The binder covered a mostly helical face of a bacterial HepT-like domain-containing protein, where a strip of nonpolar side chains ran between charged and polar edges. Structures and outcomes alike were computed, not measured, with each mutation's effect judged from how a structure predictor scored the interface.

Target sequence: MRVLGSILHDFYTCIENIFRKIAINIDDELPSDPTWHSILLNRMSLNIANIRKNVINEDLKEILYDYLRFRHIFRNVYGFKLNWDKMGHLVKSIESTHKTTNKQITEFLEFLEKMQ

Starting binder: MTEFERFIARMNARLDRLRAALEELKRSGGNPRYAEGLLDIVEALYIFNRTTKRDSRILNGEISPFEN

Structure prediction before any mutation:
Amino acid sequence: MRVLGSILHDFYTCIENIFRKIAINIDDELPSDPTWHSILLNRMSLNIANIRKNVINEDLKEILYDYLRFRHIFRNVYGFKLNWDKMGHLVKSIESTHKTTNKQITEFLEFLEKMQ
Amino acid sequence: MTEFERFIARMNARLDRLRAALEELKRSGGNPRYAEGLLDIVEALYIFNRTTKRDSRILNGEISPFEN
Repeated sequence: MRVLGSILHDFYTCIENIFRKIAINIDDELPSDPTWHSILLNRMSLNIANIRKNVINEDLKEILYDYLRFRHIFRNVYGFKLNWDKMGHLVKSIESTHKTTNKQITEFLEFLEKMQ
Repeated sequence: MTEFERFIARMNARLDRLRAALEELKRSGGNPRYAEGLLDIVEALYIFNRTTKRDSRILNGEISPFEN
């Protein structure tokens, strides 16, 4: 159970790191609000005028939000008990979520390369 | 070759092209900021894919989660 929790944690953390790099390198702004994890994720679904198109669509954002919520609890709730009911759908969807995330981020990067 | 392996090969080729472009830009006196930013993002995507592949193998029982 702990291995599964760590896998879910690392999965979202890697995706968030990509989003952080986009915010720093393209948006030239990183959220500083205590709720910055959610702000960053939401920002990746937005078109930002004169800067860039959305990195991910709304459907993917909603899926990733479930992973973010799990990671937040996993990191921050003392005595948090890992249970299959909360983790099962995230574990079952991790491969399809990975594939969708790769596709959307790759398409975004291809668009950036063409715009230069 | 699997779909994943083809994707990783494309990522490595993209990294090589970005690194070469960055070095050429530095030699010619251009501003490297944009190329450095793209490289930073692509490197993070590469790490994500390597981590996810390792975790997939752990989930499938192919390797131990404690293997170095």

This 68-residue minibinder laid its second helix along the strip, with its first helix alongside. Each step mutated the template, meaning the best design so far, which was initially the starting binder.

F48N, in the second helix, was predicted to weaken binding greatly. The binder's Phe48 had sat among the target's Phe11, Cys14, Ile15, Ile18, His98 and Thr101, whereas asparagine reached only Cys14 and Ile18. A small polar amide was probably a poor filler for this largely nonpolar pocket.

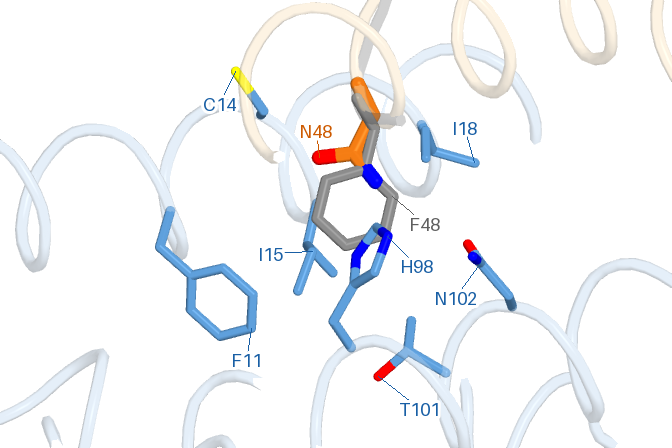
F48N among the target's Phe11, Cys14, Ile15, Ile18, His98 and Thr101, with the old side chain gray, the new one orange and target residues blue. These views use one predicted model apiece and draw its polar contacts as dashes; the text follows the consensus of the predictions, so the two can differ.

F7Q and D40E together left the modelled interaction about as strong as before, and the template stayed. In the first helix, glutamine gave up the contact that Phe7 had made with the target's Asn102. In the second, glutamate lost some packing but kept aspartate's salt bridge to the target's Lys21 and hydrogen bond to Asn25, which may explain the tolerance.

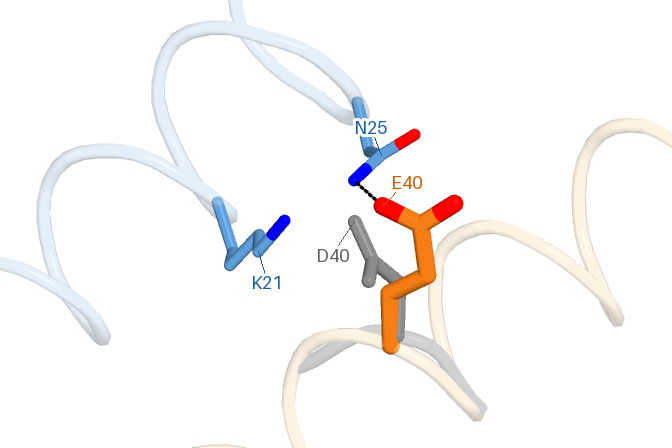
D40E beside the target's Lys21 and Asn25.

I41T was level with the template by the score and was not kept. The binder's Ile41 had packed against the target's Lys21, Ile22, Ile26 and Leu109. Threonine, smaller but likewise branched, held all of these except Ile26, apparently enough in this setting.

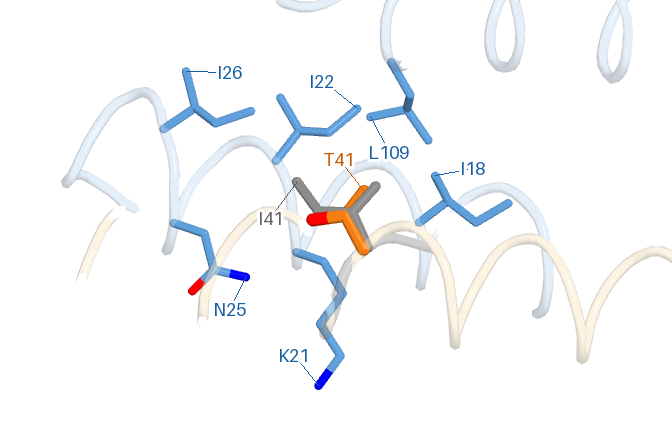
I41T near the target's Lys21, Ile22, Ile26 and Leu109.

With F48R and I58L, the modelled interaction got much weaker. The binder could not be placed reliably, so no new contacts could be read. Putting a charge into the Phe48 pocket was a plausible cause, but the mutation at Ile58, which had rested on the target's Ile7, could also have contributed.

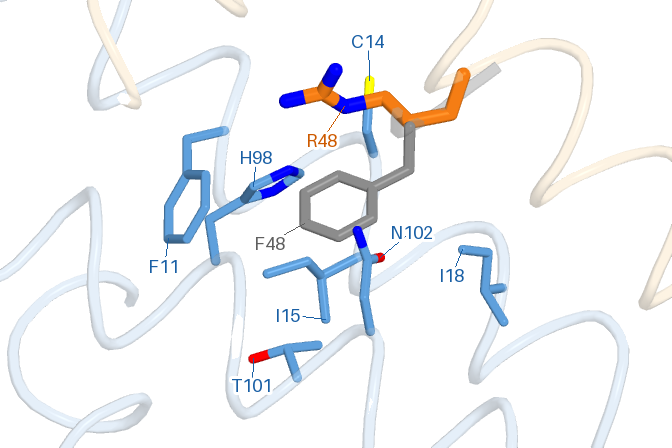
F48R at the site formed by the target's Phe11, Cys14, Ile15, Ile18, His98 and Thr101.

D55N was predicted to strengthen binding, and became the template. Both side chains lay against the target's Ile7, late in the binder's second helix, so the contacts did not explain the gain. One possibility was that removing a negative charge helped beside that nonpolar residue and the target's acidic Asp10.

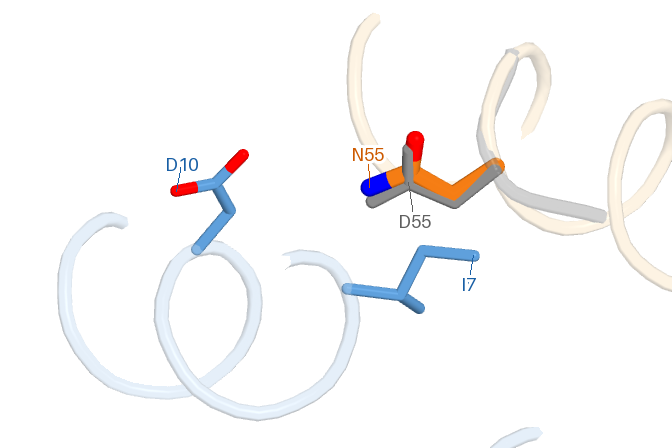
D55N next to the target's Ile7 and Asp10.

N49Y proved inferior by the score. The binder's Asn49, next to Phe48, had hydrogen-bonded to the target's His98 and Asn102. Tyrosine leaned on both residues but bonded to neither, suggesting that a short amide suited this polar spot better than a bulky ring.

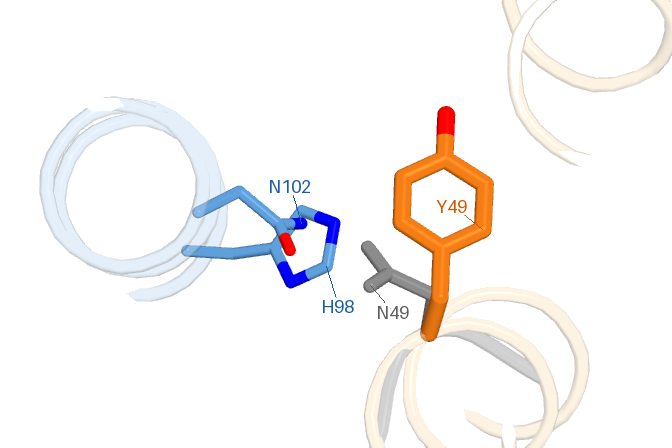
N49Y with the target's His98 and Asn102.

Combining L18G with N49K made the modelled interaction weaker. Lysine also lost both hydrogen bonds of Asn49, merely grazing the target's Asn102 and Thr106. Glycine removed a faint contact with the target's Glu113 and may have loosened the binder's first helix, so the cost could not be assigned to either mutation alone.

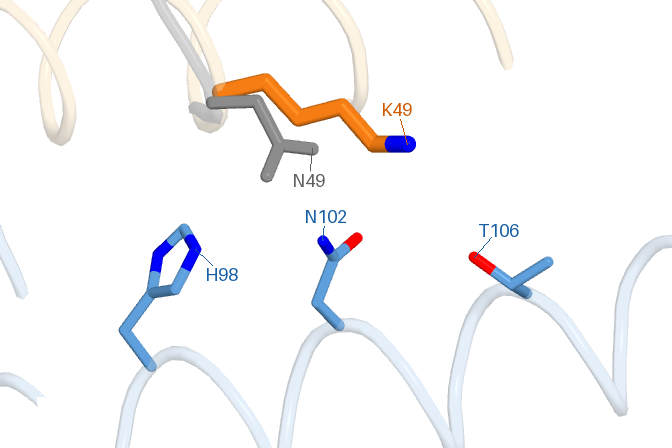
N49K near the target's His98, Asn102 and Thr106.

R17Y paired with N49Y was predicted to weaken binding sharply. Tyr49 again traded hydrogen bonds for packing, while the first helix lost the salt bridge from Arg17 to the target's Glu113. The drop exceeded that of N49Y alone, which suggested that a positive charge near Glu113 was useful.

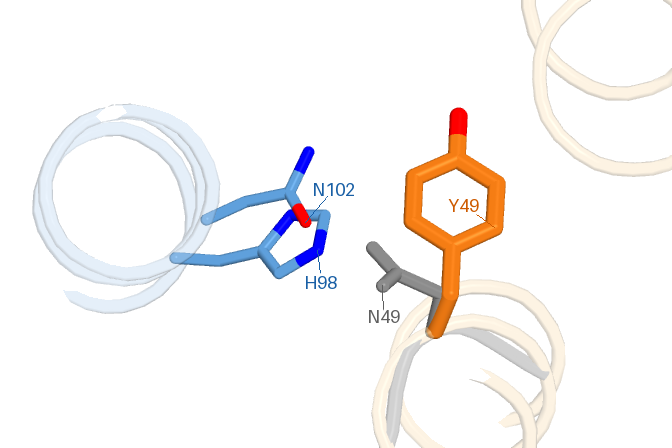
N49Y, made alongside R17Y, against the target's His98 and Asn102.

R14K and A21R, both in the first helix, were far superior by the score, and were carried forward with D55N as the new template. The binder's Arg14 had formed a salt bridge with the target's Glu113 and a hydrogen bond to the backbone of Leu109, whereas lysine only brushed Glu110. Two turns along, Arg21 replaced an alanine that had no lasting contact, packing against Glu113 and taking up the salt bridge.

At the start of that helix, the binder's Glu3 gained a salt bridge to the target's Lys99, and Phe4 settled against Glu95 and Lys99. The pair may have seated the whole helix better, though neither mutation was tested alone.

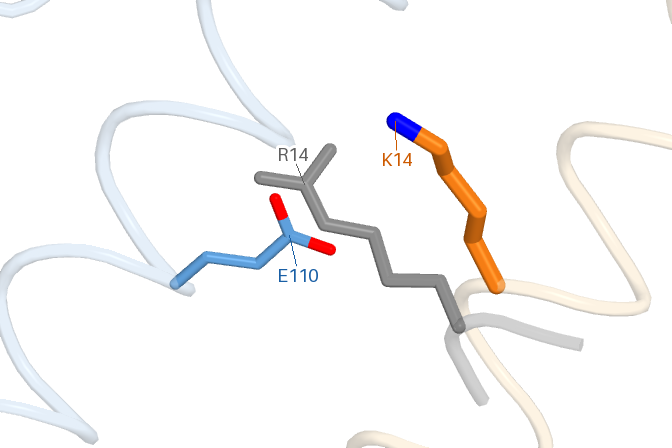
R14K near the target's Glu110, with the old binder laid onto the new pose.

L15A made no appreciable difference to predicted binding and was not adopted. This first-helix leucine had only skimmed the target's Thr106, and alanine made no stable contact, so there was probably little to lose.

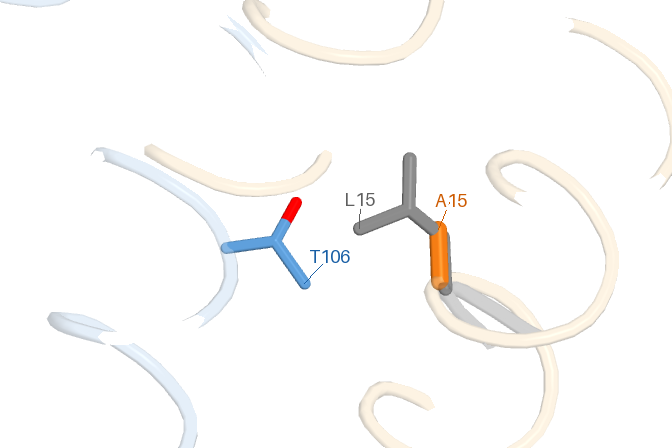
L15A beside the target's Thr106.

The Y34E mutation weakened the modelled interaction. Early in the second helix, the binder's Tyr34 had packed on the target's terminal Gln116. Glutamate kept that contact and added a hydrogen bond, so the local contacts did not account for the loss. Far away, however, the binder's Glu3 parted from the target's Lys99, and Phe4 from Glu95 and His98, hinting at a shifted first helix.

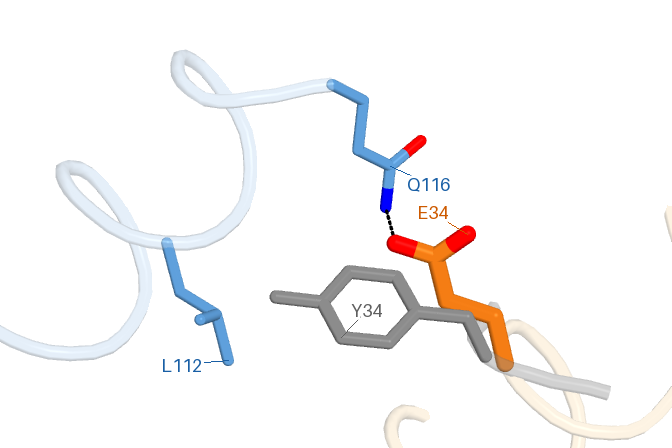
Y34E near the target's Leu112 and Gln116.

F7L scored on a par with the template, which was retained. The binder's Phe7 now lay across the target's His98, Lys99, Asn102 and Lys103, and leucine kept only Lys99. The binder's Met11 picked up contacts with His98 and Lys99, perhaps compensating. The Glu3 salt bridge also disappeared, so it was apparently not essential by itself.

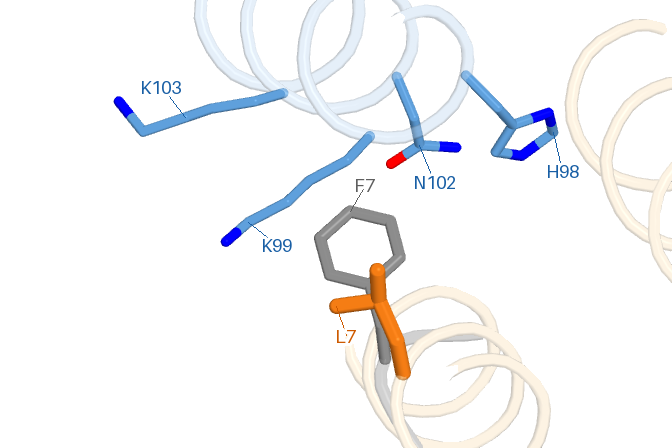
F7L facing the target's His98, Lys99, Asn102 and Lys103.

Y34K with I41A was predicted to weaken binding. Lys34 exchanged packing on the target's Gln116 for a backbone hydrogen bond, and Ala41 reached only Leu109, leaving the target's Lys21, Ile22 and Ile26. The binder's Glu3 and Phe4 again lost contacts. Reduced nonpolar packing was a reasonable explanation, but the two mutations' shares were unknown.

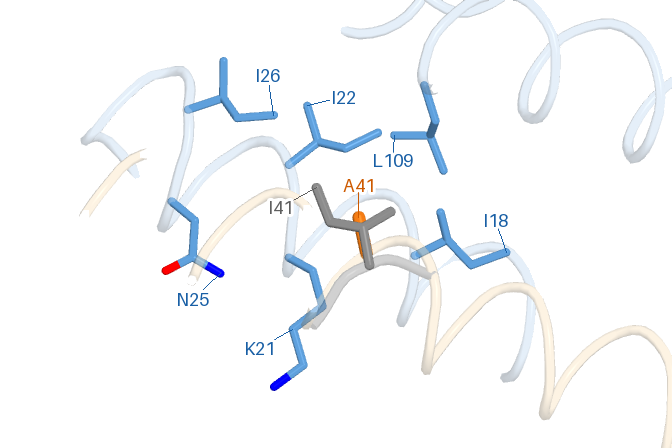
I41A near the target's Lys21, Ile22, Ile26 and Leu109.

On its own, I58M was far inferior by the score. The binder's Ile58 had packed against the target's Ile7, which methionine hardly reached, and the same Glu3 and Phe4 contacts vanished. Since both side chains are nonpolar, the result suggested that isoleucine's compact, branched shape mattered here.

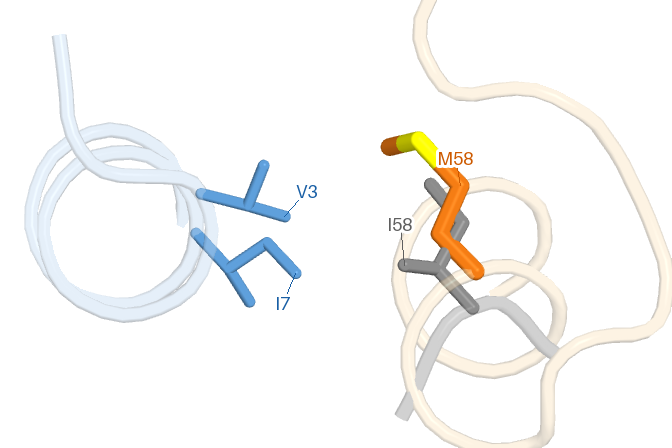
I58M beside the target's Val3 and Ile7.

When D40E and I41T were made together, the modelled interaction got weaker. Locally they behaved as before: Glu40 kept its polar bonds to the target's Lys21 and Asn25 with less packing, and Thr41 let go of Ile26. The binder's Glu3 and Phe4 lost contacts as well. Both mutations had been tolerated on the starting binder, so either two small losses added up or the newer template was more sensitive to them.

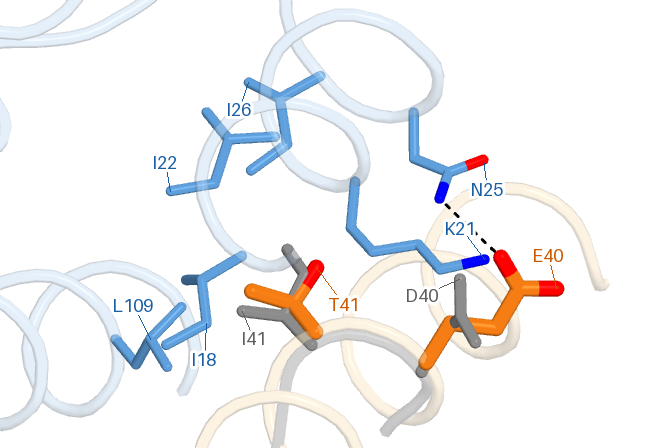
D40E and I41T near the target's Lys21, Ile22, Asn25, Ile26 and Leu109.

L59I plus E62K, at the end of the second helix, was predicted to weaken binding by a wide margin. Ile59 stayed on the target's Ile7 but swapped Val91 for Ile94, while Lys62 touched the target's Val3, where glutamate had made no lasting contact. Glu3 and Phe4 of the binder once more lost contacts. Altered branching or the reversed charge may have disturbed this nonpolar corner, but the step could not distinguish them.

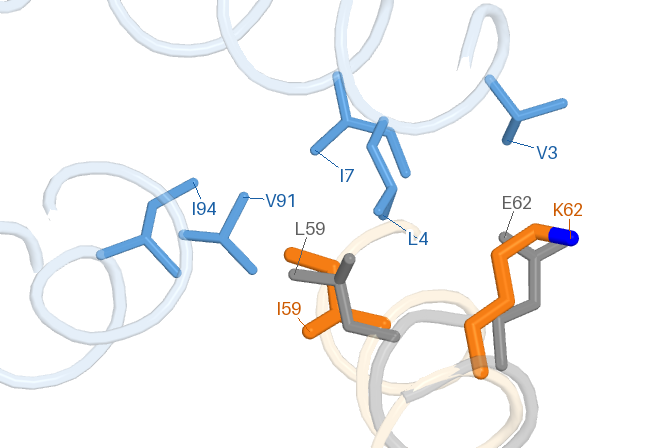
L59I and E62K among the target's Val3, Leu4, Ile7, Val91 and Ile94.

F7W and A44D left predicted binding essentially unchanged and were not kept. Tryptophan retained the target's Lys99 and Asn102 but not His98 or Lys103. In the second helix, Asp44 gave up alanine's packing on the target's Ile18 and formed a salt bridge with Lys21, so gains and losses may have cancelled.

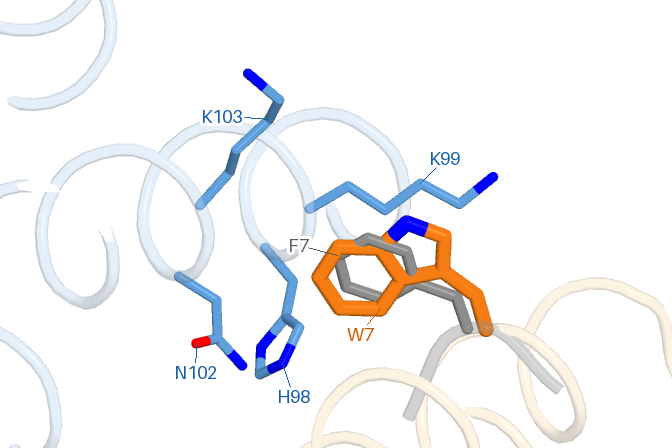
F7W against the target's His98, Lys99, Asn102 and Lys103.

F66W, in the binder's terminal loop, was neutral by the score, and the template stood. Neither ring made a consistent contact with the target, which probably explained the lack of effect.

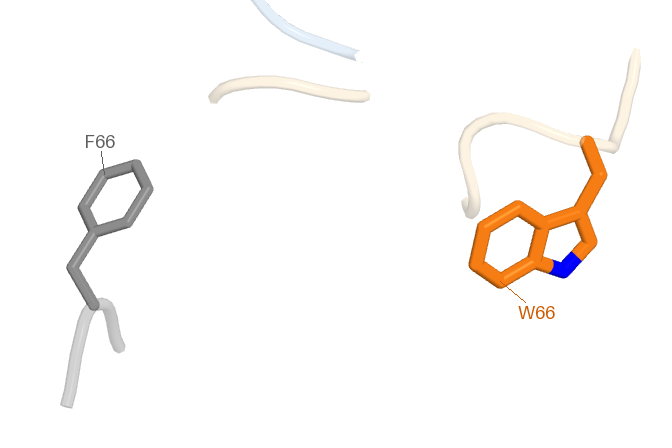
F66W, with the old binder laid onto the new pose and no target residue close enough to draw.

The best design overall carried R14K, A21R and D55N. It was far superior to the starting binder by the score, and its interface was predicted with confidence.

Final binder: MTEFERFIARMNAKLDRLRARLEELKRSGGNPRYAEGLLDIVEALYIFNRTTKRNSRILNGEISPFEN

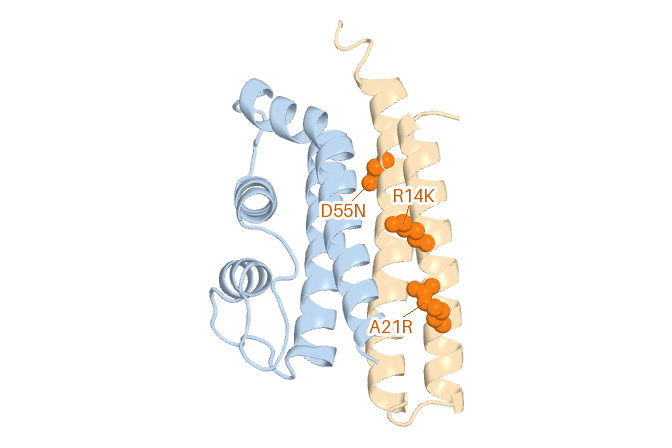
The whole final complex, with the target pale blue, the binder pale orange and the side chains that differ from the start as orange spheres.

The predictions favored a binder anchored by a large nonpolar ring at position 48, in the pocket around the target's Phe11, Ile15 and Ile18. Beside it they favored the hydrogen-bonding Asn49 for the target's His98 and Asn102. Around the target's Ile7, the preferred binder residues were Ile58, Leu59 and a neutral amide at 55. Toward the other end of that helix, they were Tyr34, the branched Ile41 and an acid at 40 facing the target's Lys21.

On the first helix, the predictions favored Lys14 and Arg21 as a pair, with positive charge within reach of the target's Glu113, and Phe4 resting near Glu95 and Lys99. Binder positions 7, 15 and 66 tolerated the replacements tried. The changes to avoid, as modelled, were polar or charged side chains at 48, bulky ones at 49, methionine at 58, glutamate at 34, and combining mutations at 40 and 41 simply because each had seemed harmless elsewhere.